Side-chain swaps in a minibinder against uridylate kinase

The target was uridylate kinase from Archaeoglobus fulgidus.

Target sequence: MKVVLSLGGSVLSNESEKIREFAKTIESVAQQNQVFVVVGGGKLAREYIKRARELGASETFCDYIGIAATRLNAMLLISAIPSAAKKVPVDFMEAEELSKLYRVVVMGGTFPGHTTDATAALLAEFIKADVFINATNVDGVYSADPKSDTSAVKYDRLSPQQLVEIVSRSSAKAGTNVVIDLLAAKIIERSKIKTYVILGTPENIMKAVKGEAVGTVIA

Starting binder sequence: SDDDDERAFRRFLKLFYRYFLGPDNTDEDRDDLARYVRNASPRMRRRMRRYMRRFFERAGFTRREIRLVLDSFFGR

Co-folded model of the target and the binder:
Amino acid sequence: MKVVLSLGGSVLSNESEKIREFAKTIESVAQQNQVFVVVGGGKLAREYIKRARELGASETFCDYIGIAATRLNAMLLISAIPSAAKKVPVDFMEAEELSKLYRVVVMGGTFPGHTTDATAALLAEFIKADVFINATNVDGVYSADPKSDTSAVKYDRLSPQQLVEIVSRSSAKAGTNVVIDLLAAKIIERSKIKTYVILGTPENIMKAVKGEAVGTVIA
Amino acid sequence: SDDDDERAFRRFLKLFYRYFLGPDNTDEDRDDLARYVRNASPRMRRRMRRYMRRFFERAGFTRREIRLVLDSFFGR
């Protein structure tokens, strides 16, 4: 299978042991699959962007700074993955070309105007991935913020249309009931790629790759 | 004044970009945009609503989906 894994900035730590855990998981998945990993900028990106804004940078320039941080985090992850291409691709065409030679391709952001989740969804669409896995800091999509609403329910399964409606309805609201952005959700809808929204752990990633029940499945 | 309105609209565009189009957007980015829209004058809110509607139309969203987004930010 062709698998795209989005590792949210809150999931991938700078700690070597955490990086090793994810790297081992990615190598295991790569034994029987072609794997693409998209990583975010995390605290590194946020810190540098904050300073760039204080120095007067435009929002577009801040995006380039954030992309650079994602590429640095991608290089760090590559260092722990023997099967990974040693180059962080600059765009989706290069990612696809590298995948012809390497079982694992790790990338960051590409161009201004895209969130990390949207970039990962676009990559999945471009390469015609069999599954897209969004690994984040919550264990699925909820009907309401579970921290503030005791009646909140985690969805086991949603159609892509249902996902877009939930994200659209919640777009201005505080809470953790939806962790995938609106543009990423729309890309998932148009591409019809089977998608998992999961809590980013090695175990949950393996379950999603195997097609087991975990998090929220978008199909 | 017209100058004040243009500064307010440019600030809205920055907040809109950070939340919807920034690579590492945060809950704070959402809250900042929502608060700014909520506190804007009725005239400015109509301009912001029109901009957001056009943006999402060009991005391929359905009329229903756009209505849900706009209602979330501006109310029914």

All structures and binding outcomes here were predicted by computer, not measured.

The first step was the swap R30W in the binder's second helix, where Arg30 lay against the target's Ala172, Lys173 and Ala174 and hydrogen-bonded to the Lys173 backbone. It was predicted to be very damaging, so the starting sequence remained the working design. The variant could not be placed reliably on the target. A rigid indole may have been a poor substitute for a long, flexible side chain that reached the backbone of this target loop.

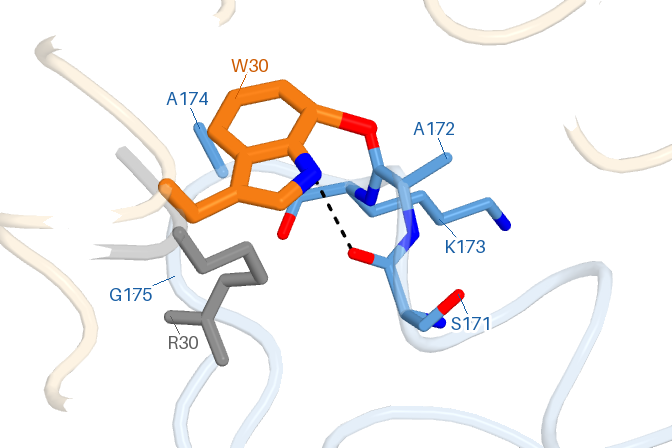
R30W beside target residues Ser171 to Gly175, with the old side chain gray, the new one orange and the target's residues blue. Throughout, dashed lines are the polar contacts of just the one model drawn; the text follows the consensus of the predictions, so the two can differ.

The second step paired R30H, at that same loop contact, with F56V, which replaced a third-helix ring resting on the target's Leu182. The pair was predicted to be very harmful and was dropped. No dependable bound structure emerged. Both replacements were shorter and may have fallen short of their partners, though their effects could not be separated.

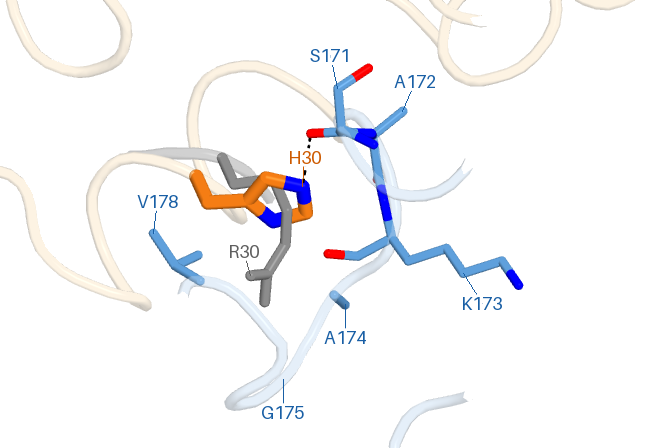
R30H with target residues Ser171 to Gly175 and Val178.

Next came F73V in the binder's fourth helix, where Phe73 touched the target's Ser171 and Ala172. This swap was predicted to be harmful, and phenylalanine stayed. Val73 reached only Ala172. Binder Tyr19 and Phe20 gained contacts nearby, but Arg30 no longer lay against target Lys173 and Ala174, suggesting that the large ring had helped to organize this patch.

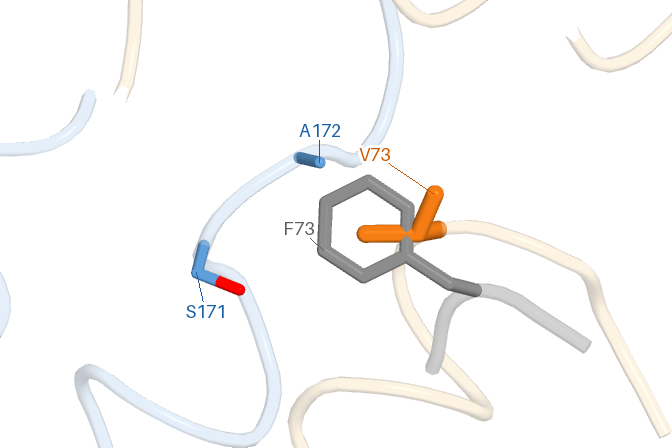
F73V next to the target's Ser171 and Ala172.

In the binder's first helix, R18V replaced an arginine that formed a salt bridge with target Glu59 while lying against the like-charged target Arg53. It was predicted to be damaging and was not kept. Val18 still touched Arg53 but lost Glu59, and binder Pro23 left target Asp63. Relief from charge repulsion apparently did not repay those losses.

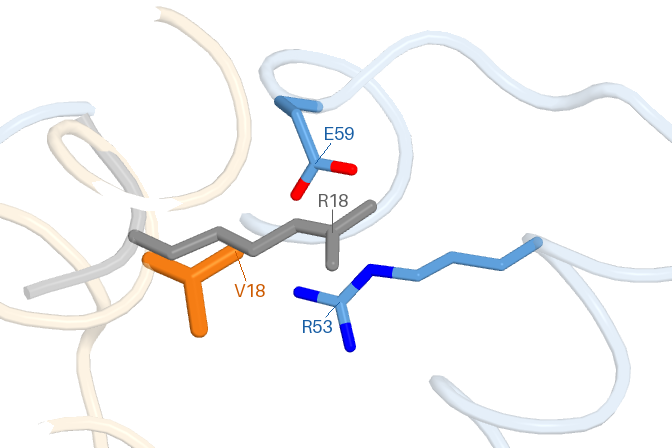
R18V with the target's Arg53 and Glu59.

The fifth step combined Y17R, D24S, R30E and S72Y. Binder Tyr17 had touched target Glu59 and hydrogen-bonded to Asp63 and the Gly113 backbone. The other three had also bonded to target backbone: Asp24 at Gly41, Arg30 at Lys173, and Ser72 at Arg169 and Ala172. Predicted to be severely damaging, the set was discarded. Its binding geometry was uncertain, but disturbing so many polar anchors together was a plausible cause.

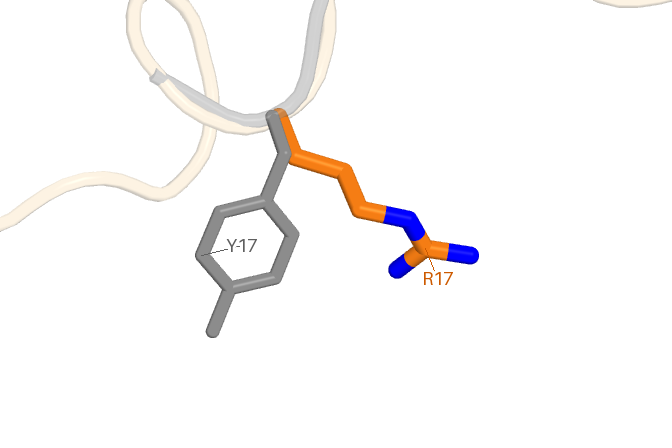
Y17R, with the earlier binder overlaid on the new pose.

R18G, F20N, P23T and E65W followed. Besides the salt-bridging Arg18, they replaced Phe20, which touched target Leu182; Pro23, which met target Asp63 and bonded through its backbone to Thr116; and Glu65, which touched target Val164 and paired with Lys186. This combination was predicted to be very harmful and was set aside. With no trustworthy complex to inspect, the cause stayed open, although glycine could have loosened the first helix and asparagine was a poor chemical match for leucine.

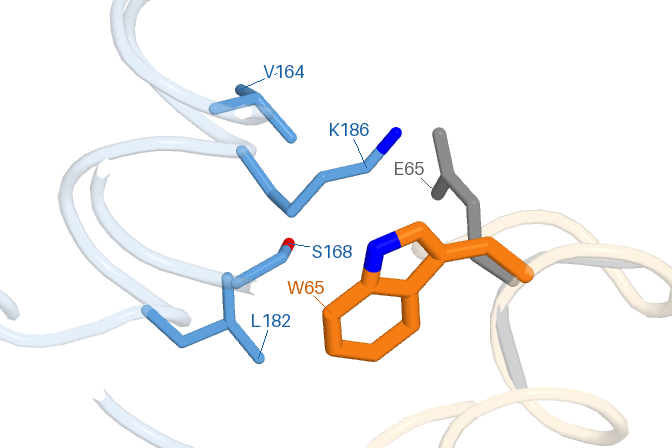
E65W near target Val164, Ser168, Leu182 and Lys186, with the earlier binder overlaid on the new pose.

The seventh step made E6D, L21I, E65Q and S72A. Binder Glu6 had no lasting target contact, whereas Leu21 rested on target Gly113 and shared a backbone hydrogen bond with His114. Glu65 and Ser72 made the salt bridge and backbone bonds already described. The swaps were predicted to be harmful together, and none was retained. The binder's placement became unreliable, so contacts could not show which of these mild substitutions mattered.

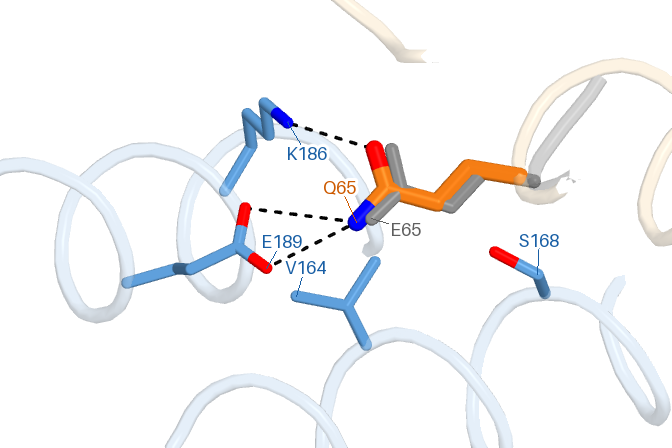
E65Q among target Val164, Ser168, Lys186 and Glu189.

S72N alone then changed the serine that bonded to the target backbone at Arg169 and Ala172. The swap was predicted to be damaging, leaving serine in place. Asn72 bonded to the backbone of target Ser168 and Arg169 and touched Ala172, while binder Arg30 traded its packing on target Lys173 and Ala174 for contacts with Ser171 and Thr176. The larger side chain may have made its own contacts at a neighbor's expense.

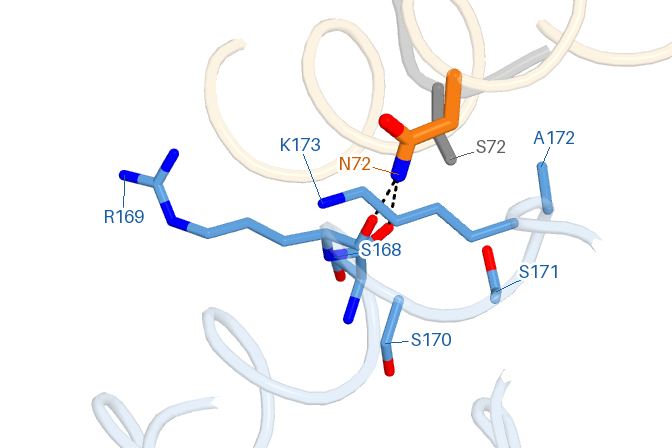
S72N alongside target residues Ser168 to Lys173.

The ninth step brought together K14H, Y19Q, L21I and F73Q. Binder Lys14 had grazed target Glu59, Tyr19 had bonded to the target's Ser171 backbone, and Leu21 and Phe73 had rested on target Gly113 and on Ser171 and Ala172, respectively. The set was predicted to be harmless but no improvement, so the working design stood. His14 hydrogen-bonded to Glu59 as binder Arg18 lost its salt bridge there, perhaps compensating for it. Gln19 preserved the Ser171 bond, Ile21 kept Gly113 but lost the bond to target His114, and Gln73 kept only Ala172.

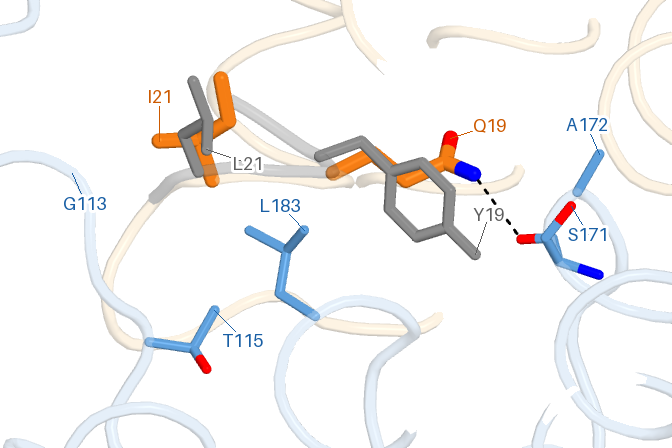
L21I and Y19Q with target Gly113, Thr115, Ser171, Ala172 and Leu183.

D24S and V69T altered a binder loop aspartate bonded to the target's Gly41 backbone and a fourth-helix valine touching target Ser168. They were predicted to be tolerated, with little change, and were not adopted. Both new residues merely brushed the target, which suggested that the original contacts contributed only modestly.

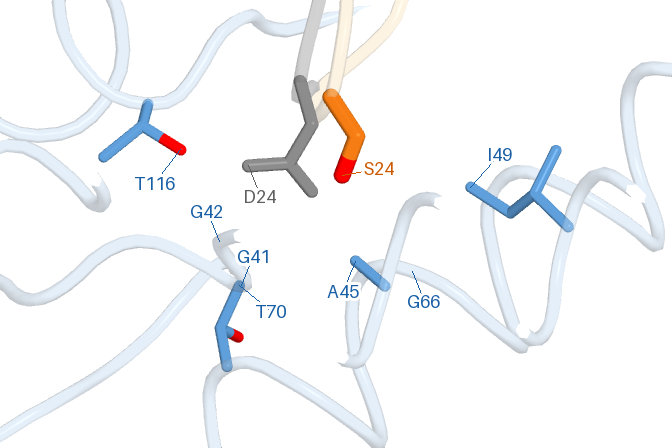
D24S amid target residues including Gly41, Ala45, Ile49 and Gly66.

The eleventh step joined L21I, at the contact with target Gly113 and His114, to T62S, at a loop threonine that skimmed target Lys186. This pair was predicted to be harmful and was left behind. Ser62 remained peripheral, and Ile21 even added a backbone bond to target Thr115. However, binder Tyr17 lost its hold on target Glu59 and Asp63. That loss may have mattered more than isoleucine's local fit, since L21I had been tolerated in other company.

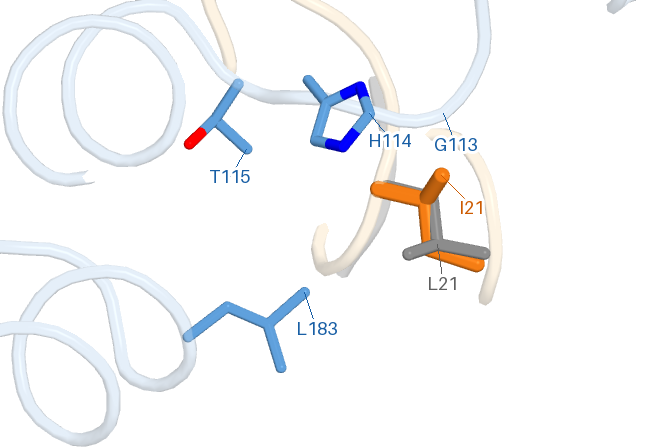
L21I against target Gly113, His114 and Thr115.

L21M replaced the same leucine, with no accompanying swap. It was predicted to be harmless, though without a gain that would change the working design. Met21 preserved both the contact with target Gly113 and the backbone bond to His114. A flexible hydrophobic chain seemed an adequate substitute, even though binder Pro23 lost its bonds to target Thr116.

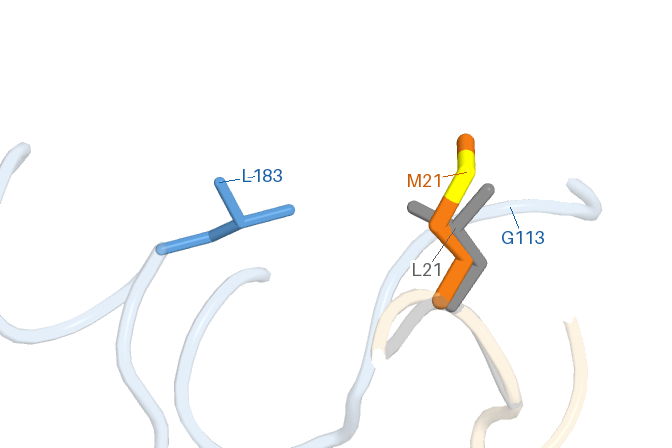
L21M with target Gly113 and Leu183.

L21S then put a small polar residue at that Gly113 contact. It was predicted to be slightly harmful, and leucine was retained. Ser21 still touched target Gly113 but lacked the His114 backbone bond, and binder Pro23 loosened from target Asp63 and Thr116. Hydrophobic bulk at position 21 may have helped a little in seating the adjoining binder loop.

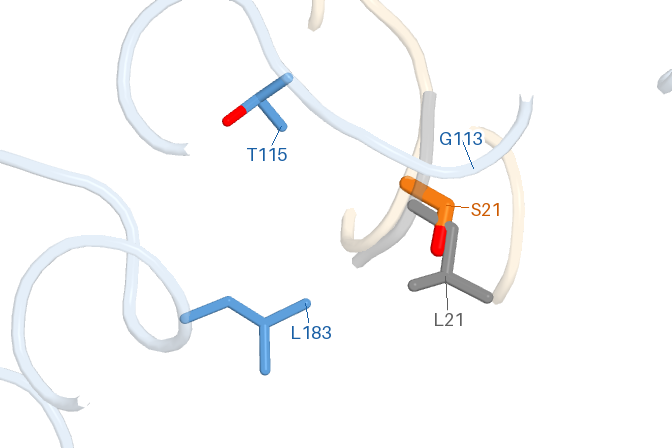
L21S with target Gly113, Thr115 and Leu183.

The fourteenth step comprised Y19F, R30W, V69L and S72Y. Binder Tyr19, Arg30 and Ser72 had all bonded to target backbone between Arg169 and Lys173, and Val69 had touched target Ser168. The group was predicted to be highly damaging and was rejected. No credible docked arrangement remained. R30W had been very harmful alone and might have sufficed, so little could be learned about its companions.

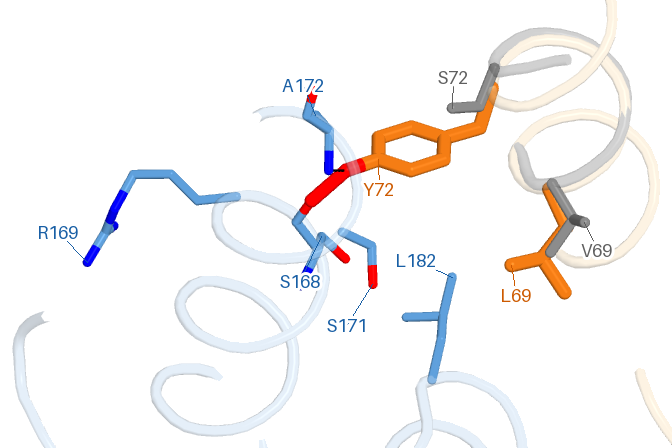
S72Y and V69L near target Ser168, Arg169, Ser171, Ala172 and Leu182, with the earlier binder overlaid on the new pose.

P23Y and S72A came next. Pro23, in the loop after the binder's first helix, had touched target Asp63 and bonded through its backbone to Thr116, while Ser72 had bonded to target Arg169 and Ala172. The pair was predicted to be slightly helpful, and both swaps entered the working design. Tyr23 spread across target Asp63, Gly66, Ile67, Thr70, Gly109, Thr115 and Thr116, with its backbone bonded to Asp63 and its hydroxyl to the Gly109 backbone. Ala72 made only glancing contact. Filling more of this surface plausibly outweighed the lost serine bonds, though neither swap was tested alone.

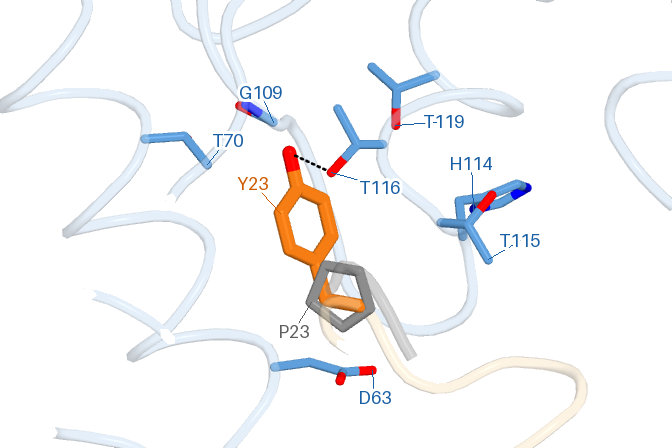
P23Y among target residues including Asp63, Thr70, Gly109, Thr115 and Thr116.

Y23I then exchanged that newly installed tyrosine, with its broad footprint and its bond to target Gly109. The swap was predicted to be advantageous and was carried forward. Ile23 lay against target Asp63, Gly66 and Ile67, its backbone bonded to both Asp63 and Thr116, and binder Tyr17 gained packing on target Gly113. A compact, branched hydrophobe probably fitted the target helix while letting the binder's backbone settle well. The wider footprint had not been the better one.

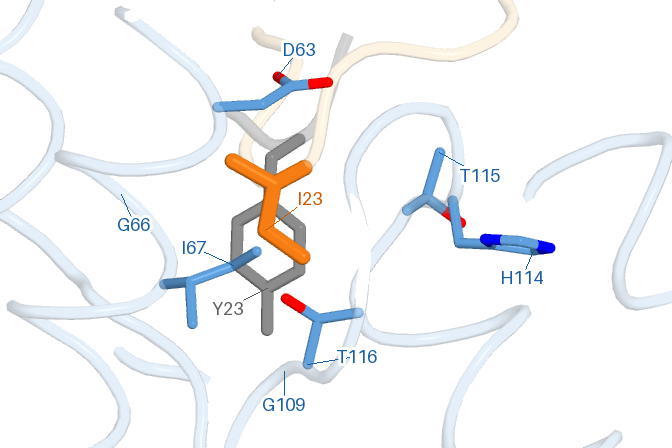
Y23I among target residues including Asp63, Gly66, Ile67 and Thr116.

The seventeenth step introduced A34V, V37I, A59E and E65Q. Binder Ala34 and Ala59 had grazed target Ala172 and Lys186, respectively, and Val37 had no persistent contact. Glu65 had paired with Lys186 but sat near the target's like-charged Glu189. The set was predicted to be helpful, and all four joined the working design. Val34 now rested on Ala172, Ile37 still lacked a steady partner, and Glu59 of the binder only skimmed target Leu183 and Lys186. Gln65 stayed on target Val164 and hydrogen-bonded to both Lys186 and Glu189. Closer packing and reduced repulsion were plausible contributors, but no swap could be credited alone, and E65Q had earlier belonged to a harmful set.

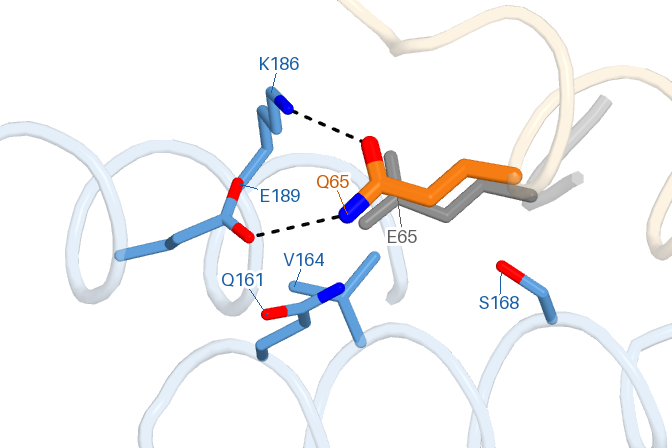
E65Q with target Gln161, Val164, Ser168, Lys186 and Glu189.

L21H, R30Y, F61M and R64K were then made together. Leu21 and Arg30 had held their target loops as before, Phe61 had nestled against target Val164, Leu182, Leu183 and Lys186, and Arg64 had formed a salt bridge with target Glu165. The combination was predicted to be very damaging and was abandoned. The modelled complex was too uncertain to read, though losing both Arg30 and a well-packed aromatic ring offered a possible explanation.

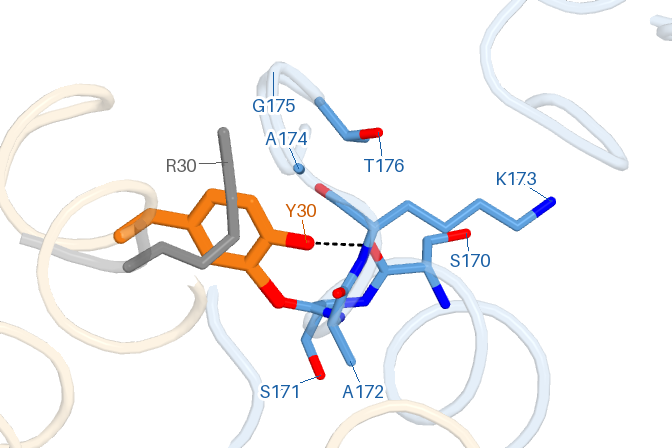
R30Y beside target residues Ser170 to Thr176.

The nineteenth step combined G22E with R30Y. Binder Gly22 had lightly touched target Asp63, His114 and Thr115, and Arg30 still lay along target Ala172 to Ala174. These swaps were predicted to be harmful and were not taken up. Tyr30 packed against that same stretch and bonded to its backbone. Glu22 touched target Ile49 and paired with Arg53 but approached the target's Glu59, and binder Ile23 lost its packing on target Asp63. Charge repulsion, loss of glycine's flexibility or loss of arginine's charge could each have contributed; the contacts did not settle which.

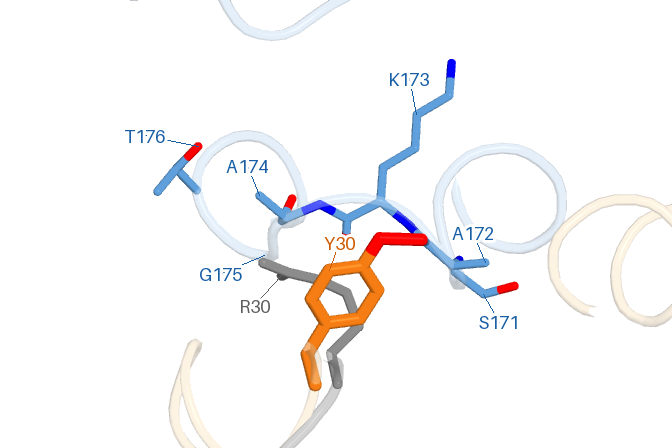
R30Y beside target residues Ser171 to Thr176.

The best design overall was the working design from the seventeenth step. It carried P23I, A34V, V37I, A59E, E65Q and S72A, had a confidently modelled interface, and was predicted to bind far better than the start.

Final binder sequence: SDDDDERAFRRFLKLFYRYFLGIDNTDEDRDDLVRYIRNASPRMRRRMRRYMRRFFEREGFTRRQIRLVLDAFFGR

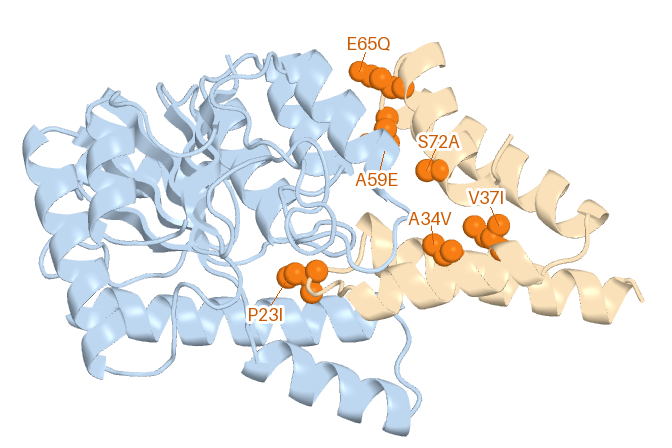
The whole final complex, with the target pale blue, the binder pale orange and the side chains that differ from the start as orange spheres.

Taken together, the predictions favored a compact hydrophobe at binder position 23, with isoleucine lying against target Asp63, Gly66 and Ile67. Nearby, they favored Arg18 over valine opposite target Glu59, and the best design kept Tyr17 bonded to target Asp63 and Gly113. Binder position 21 did about equally well with leucine or methionine and slightly worse with serine. Along the target's Ser171 to Ala174 stretch, the preferred binder residues were arginine at 30, phenylalanine at 73, a small residue at 72 and, less certainly, valine at 34. Binder Phe56 and Phe61 covered the hydrophobic patch around target Leu182, Arg64 paired with target Glu165, and neutral Gln65 suited the opposite charges of target Lys186 and Glu189, although these positions were changed only in groups.

Above all, the predictions argued against replacing binder Arg30, since every step that did so fared worse, usually by a wide margin. They also disfavored valine at 18 or 73 and asparagine at 72, and they gave no reason to value a new contact without checking which established contacts it displaced.